Editing a nanobody against a Sphingomonas TonB-domain protein

The surface covered by this nanobody was a patch of strands and neighbouring loops on a TonB C-terminal domain-containing protein from an unclassified Sphingomonas. Every structure and binding outcome here came from computation, not measurement.

Target sequence: MICSMIAPALLAAACAELPPQPVTAGVRLHHWTRTGPLRLRADKVVEDSRCPMNARCIHAGRAIVRVTIRDGRKPRSLDLTLGEPARVGGWTVTLVAVSPEKMAGQQRPPAPYRFAFQVSR

Starting nanobody: QVQLVESGGGLVQAEGSLRLSCLVSGDISNIIYMGWYRQAPGKQREFVARIYRFGVTNYADSVRGRFTISKDNSKKTLYLQMGSLQPEDTAVYYCRLNSGGDYWGQGTQVTVSS

Structure prediction before any mutation:
């Protein structure tokens, strides 16, 4: 967003900005969303062993979400692990966020799950 | 080992501003996100702000519009710019890094006087 104004009139100042990666956030279970050229639906949380926010853990754990992906023809089902890229039909699909945070202790209904996905080439 | 060191806390008057920093040292492969959390005396730790490796940010409703999370990858530093501070923002603020492991800093005290 910051532009550098150094050049004469024939050379435009270049504004360096990172290309946006298609990311769709706030995706709900069982709802279709579009991220870049793909349509995605989060079908099920297969595993949620993330370290609770109010606990100490030796390792981070993981979150695994089963998704259905459409690229205009037939749907494909696969499991995405939070933070791990997966290849689907020439695309890379990454689950980049799962909310709410985990909390240890008394079983309290959390807010509904929300997901964020990134699609890249 | 990954280590997180917060700085920039202190005493500030209401409506003031403060910028927290979190310096990350060690191996930071496979970062998923970094974030700020806070804990006031006698309360549970609560989420404040999070930034994912691809730049997506998320804020608690109580700070949206007043706080801005950012990172500088070249300096391995996470920032929290806090504006329009209120006494309710008084807490120990913690930096968190989530990657292959889950890491927390020691915390930095922020005190907002009325």

Residues are numbered sequentially along each chain, not by an antibody scheme. Each design was made from, and compared with, the best so far, called the working design. The starting nanobody had no reliable modelled pose.

1. Predicted affinity following N58->E turned out much higher. The nanobody now settled into a pose, with this CDR2 glutamate grazing target A97 and S99. Such light contact does not explain so large a gain. The variant became the working design.

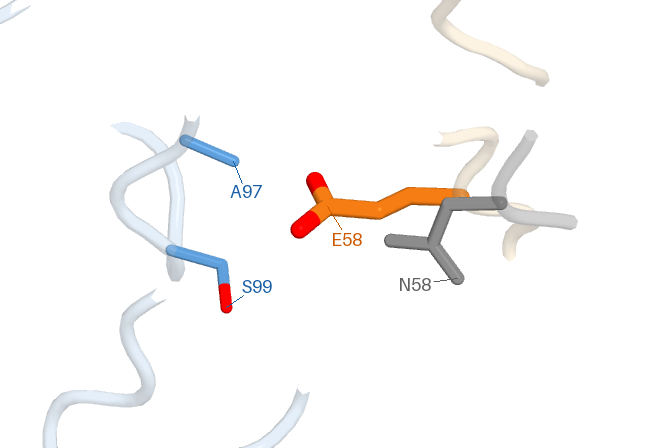
N58->E beside target A97 and S99, with the old side chain gray, the new one orange and target residues blue. Here and below, any dashes link polar atoms that lie close in one sampled model; the text counts only contacts that most of the models share.

2. V56->A was predicted to render the binder far less potent. The CDR2 valine had rested on target A97, and with alanine no dependable pose emerged. Removing its methyl groups probably cost a useful nonpolar contact, and valine stayed.

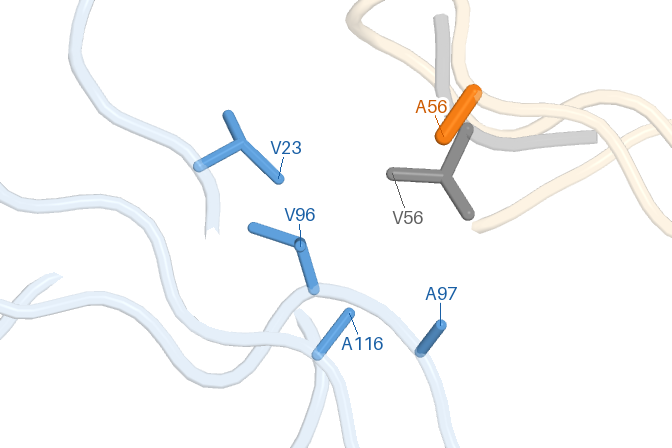
V56->A laid onto the earlier pose, with target V23, V96, A97 and A116.

3. The R53->L/F54->T variant was modelled to bind worse. In CDR2, R53 had hydrogen-bonded to the backbone of target G83, and F54 had lain against target V96 and Q118. The pose changed, leaving leucine brushing target P20 and threonine against P20, P22 and V23. Either loss could have mattered, and both edits were dropped.

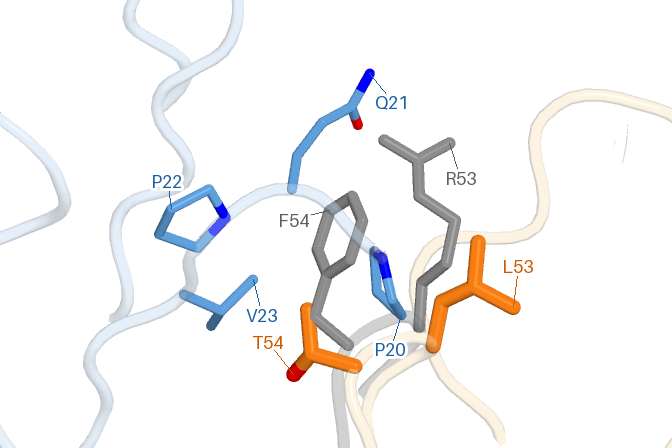
R53->L/F54->T with the old binder laid onto the new pose, near target P20, Q21, P22 and V23.

4. Computed affinity following Y52->S/V56->T decreased sharply, and no reliable pose remained. CDR2's Y52 had covered target V96 and A97 and hydrogen-bonded to the V98 backbone, while binder V56 had also met A97. Two small polar side chains may have suited this nonpolar patch poorly, though their effects could not be separated. Neither was kept.

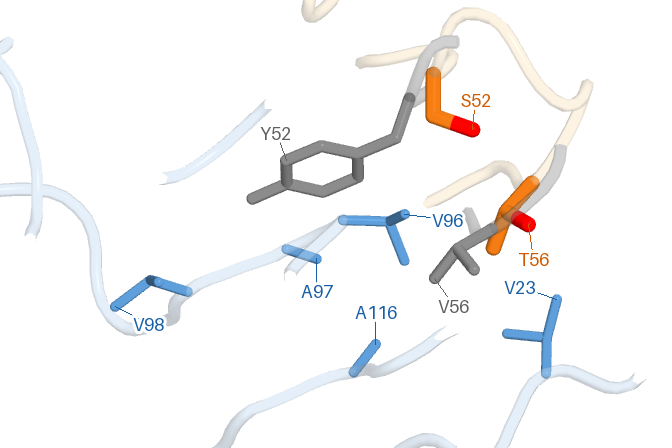
Y52->S/V56->T with target V23, V96, A97, V98 and A116.

5. Introducing G101->R brought a steep decline in predicted binding. The CDR3 glycine had skimmed target I58 and A60, whereas arginine found no lasting contact and the binder sat differently. A long, charged side chain may have been a poor match there, and it was discarded.

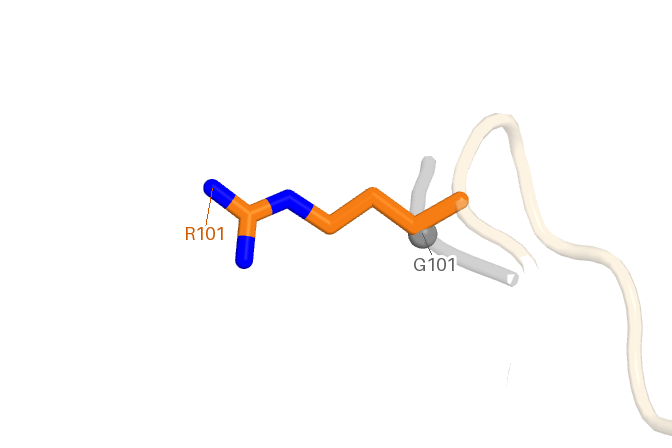
G101->R with the old binder laid onto the new pose and no target residue close enough to draw.

6. Predicted affinity following Y52->V turned out higher. Valine kept the contact with target A97 but gave up those with V96 and V98. Binder R50 took over hydrogen bonding to the V98 backbone, while ceasing to pack on target E101 and nearing the target's own, like-charged R50. Framework Q44 also met target M103. The smaller side chain may have let its neighbours settle better, and the edit joined the working design.

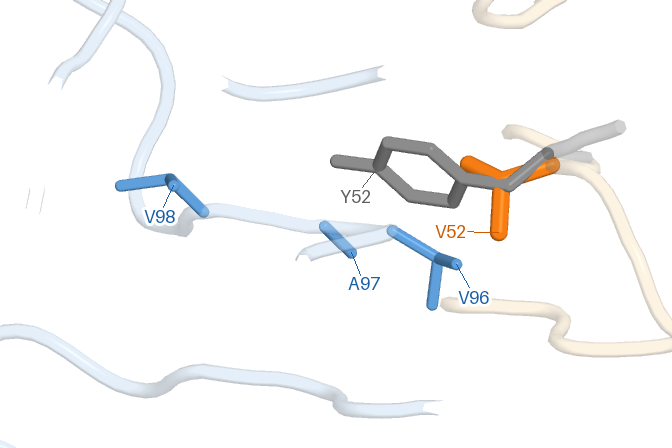
Y52->V with target V96, A97 and V98.

7. D102->S was predicted to leave the binder much less potent. The CDR3 aspartate had leaned on target C51, and the serine variant could not be placed with confidence. That contact alone hardly accounts for the drop. Aspartate was retained.

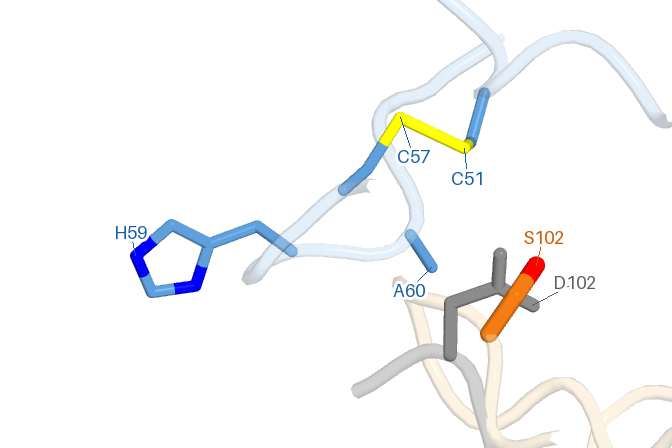
D102->S laid onto the earlier pose, with target C51, C57, H59 and A60.

8. The G100->R/G101->Y variant was modelled to bind better. In CDR3, position 100 kept its backbone hydrogen bond to target A60, while tyrosine lay against target I58 and H59, where glycine had offered little. Binder D102 gained a backbone-to-backbone hydrogen bond with target I58, and binder Y33 a hydrogen bond to target E101. The ring plausibly supplied a broad packing surface, but credit belongs to the pair, which was carried forward.

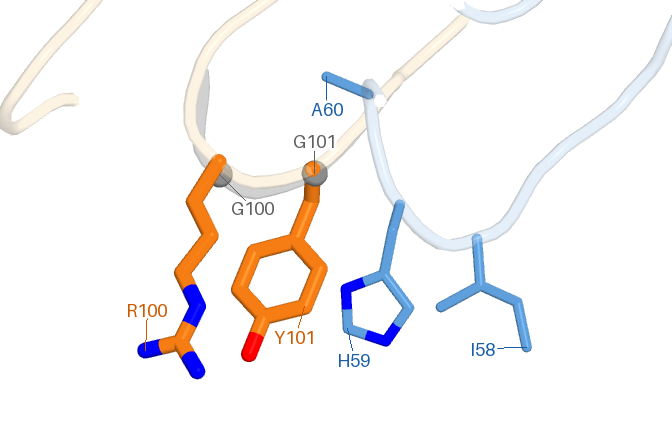
G100->R/G101->Y with target I58, H59 and A60.

9. Computed affinity following Y33->F/F54->A was roughly maintained. Without its hydroxyl, CDR1 position 33 lost the hydrogen bond to target E101, and framework F47 also lost its packing there. F54 had spanned target V23, V96 and Q118, while alanine reached only V23. Neither the hydroxyl nor the ring at 54 therefore seemed essential, but the working design stayed as it was.

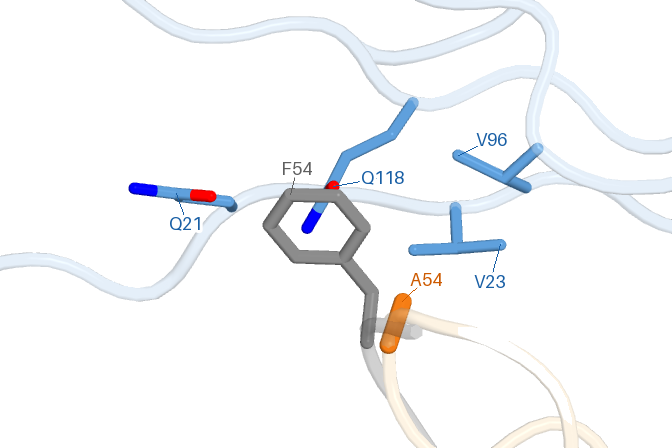
F54->A with target Q21, V23, V96 and Q118.

10. Introducing R50->N/F54->W produced a large fall in predicted binding, with no trustworthy pose. Binder R50, in CDR2, had formed a salt bridge with target E101 and a hydrogen bond to the V98 backbone. Asparagine lacks that charge and reach, and tryptophan may have crowded the spot by target V23, V96 and Q118. Either could have been responsible, and both were rejected.

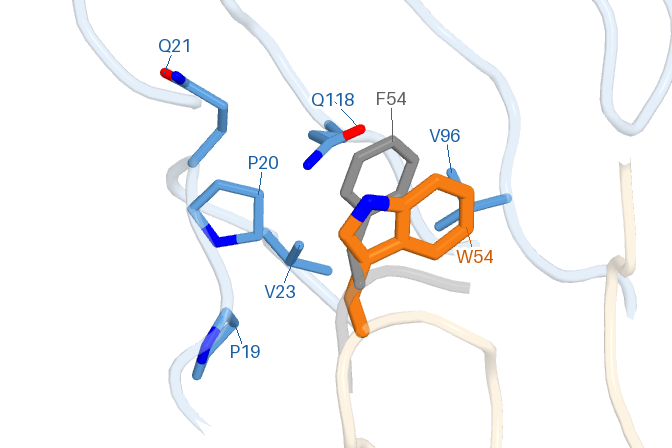
F54->W with target P19, P20, Q21, V23, V96 and Q118.

11. Predicted affinity following V56->N turned out far lower. Valine had by now been resting on target A116, and asparagine met V23 instead. Binder Y33 and F47 lost their contacts with target E101, and binder V52 left A97. New packing of binder I32 on target G83 and binder D102 on A60 did not compensate. Like the alanine and threonine variants, this suggested a need for a branched, fully nonpolar side chain, so valine stayed.

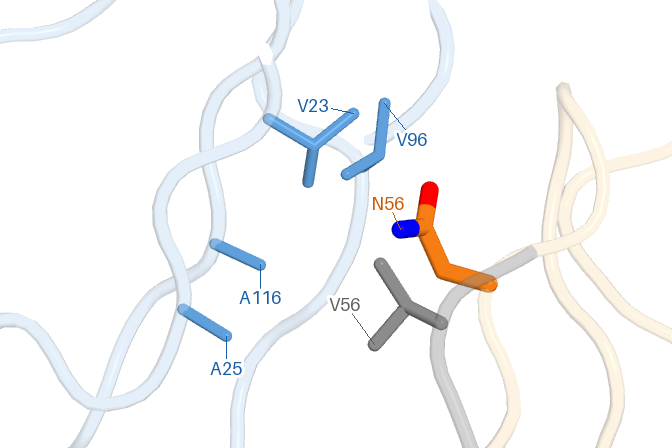
V56->N with target V23, A25, V96 and A116.

12. E58->D/Y101->G was predicted to make the binder far less potent. The shorter acid no longer reached target A97 and S99, and glycine merely skimmed I58 and A60 where tyrosine had covered I58 and H59. Binder V56 gained contact with target V23, but the hydrogen bonds from binder Y33 to E101 and binder R50 to V98 disappeared. Both shortenings may have contributed, and neither was kept.

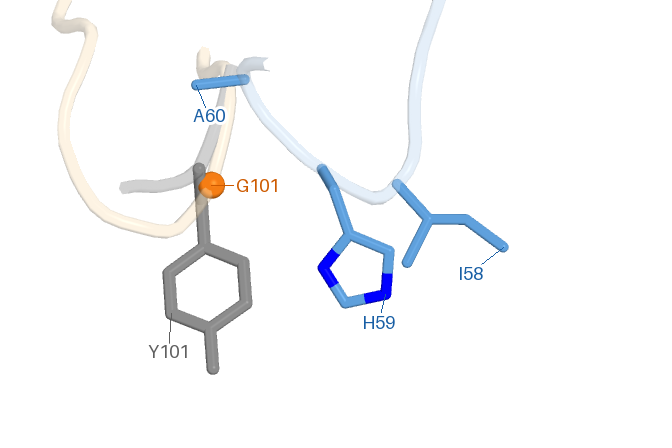
Y101->G with target I58, H59 and A60.

13. The S99->A variant was modelled to bind about as well. Both side chains only brushed target A60 from CDR3, so the hydroxyl apparently added little. The working design kept serine.

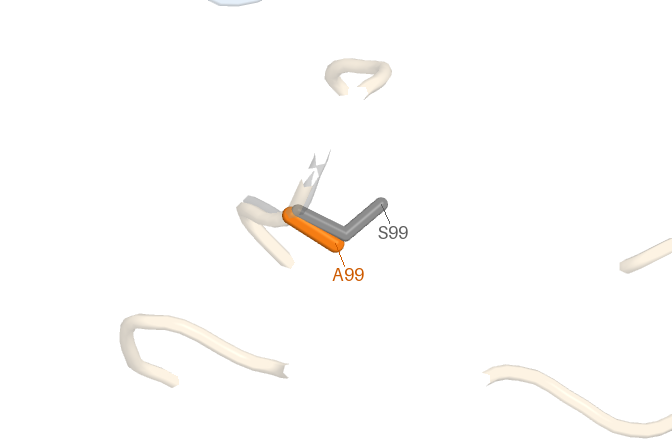
S99->A, with no target residue close enough to draw.

14. Computed affinity following D102->Q decreased. Glutamine still touched target C51, but the backbone hydrogen bond with target I58 was gone. Since serine had also fared poorly, aspartate's charge or shape may have helped position CDR3. It was again retained.

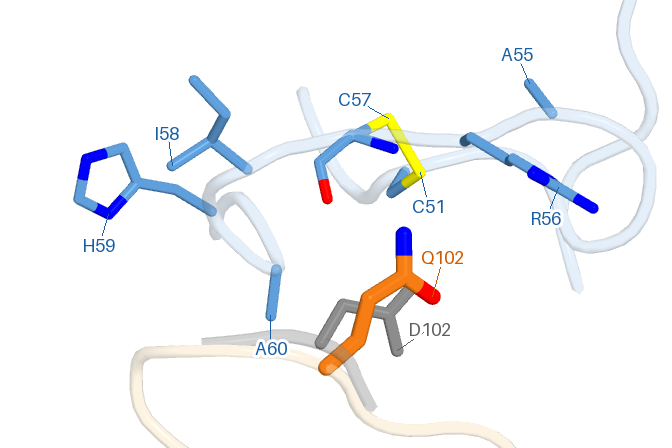
D102->Q with target C51 and the stretch from A55 to A60.

15. Introducing I32->L/R96->L gave a severe decline in predicted binding and no reliable pose. CDR1's I32 had sat against target L82, while CDR3's R96 had hydrogen-bonded to the target C51 backbone and formed a salt bridge with E101. Leucine can do neither of arginine's jobs, making that the likelier cause, though it was not tested alone. Both edits were dropped.

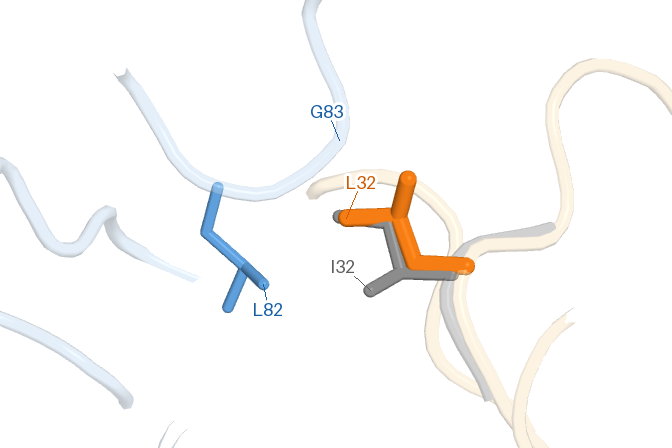
I32->L laid onto the earlier pose, with target L82 and G83.

16. Predicted affinity following V52->A/N98->Q turned out higher. Alanine only grazed target V96 where valine had packed on A97, and CDR3 position 98 brushed target A60 as before. Binder Y33 traded its hydrogen bond to target E101 for one to the V98 backbone and lay against L82 and A97. A smaller residue at 52 may have made room for it, though the two edits were not separated. Both were kept.

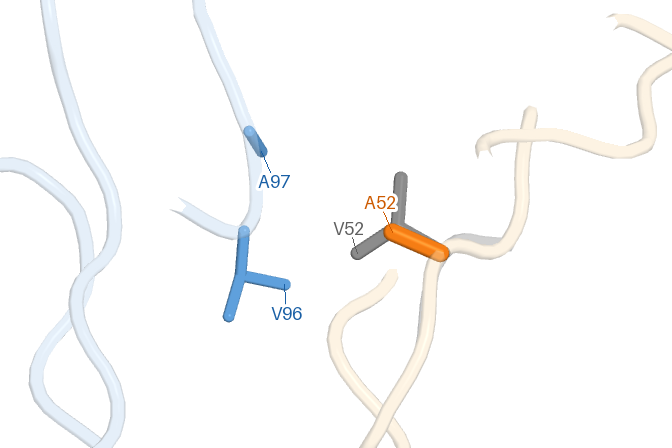
V52->A with target V96 and A97.

Design 16 was the best overall, carrying Y52->A/N58->E/N98->Q/G100->R/G101->Y. It had a confidently modelled interface and was predicted to bind far better than the start.

Final nanobody: QVQLVESGGGLVQAEGSLRLSCLVSGDISNIIYMGWYRQAPGKQREFVARIARFGVTEYADSVRGRFTISKDNSKKTLYLQMGSLQPEDTAVYYCRLQSRYDYWGQGTQVTVSS

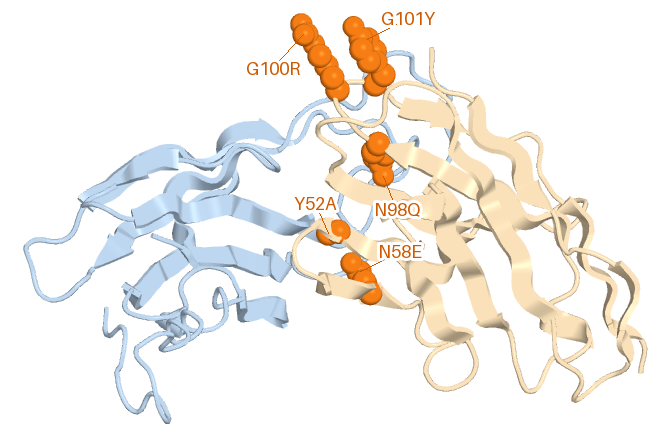
The whole final complex, with the target pale blue, the binder pale orange and side chains that differ from the start as orange spheres.

The predictions favored a binder that met target E101 with arginines at 50 and 96, supported by framework Y37 and F47, which also shared target M53 with binder W104. On the nonpolar strands, they favored valine at 56 against target V96 and A116, and a small nonpolar residue at 52, with binder I32 and Y33 covering target L82. Along the target loop from I58 to A60, they favored backbone hydrogen bonds from binder positions 100 and 102, tyrosine at 101 paired with arginine at 100, and aspartate at 102. Glutamate at 58 helped for reasons the contacts left unclear, while alanine appeared tolerable at 99 and, alongside Y33->F, at 54.

The changes to avoid, by these predictions, were shrinking V56 or making it polar, replacing D102 with serine or glutamine, and putting arginine at 101. Removing either arginine facing target E101 also looked risky, although each was tested only with another edit.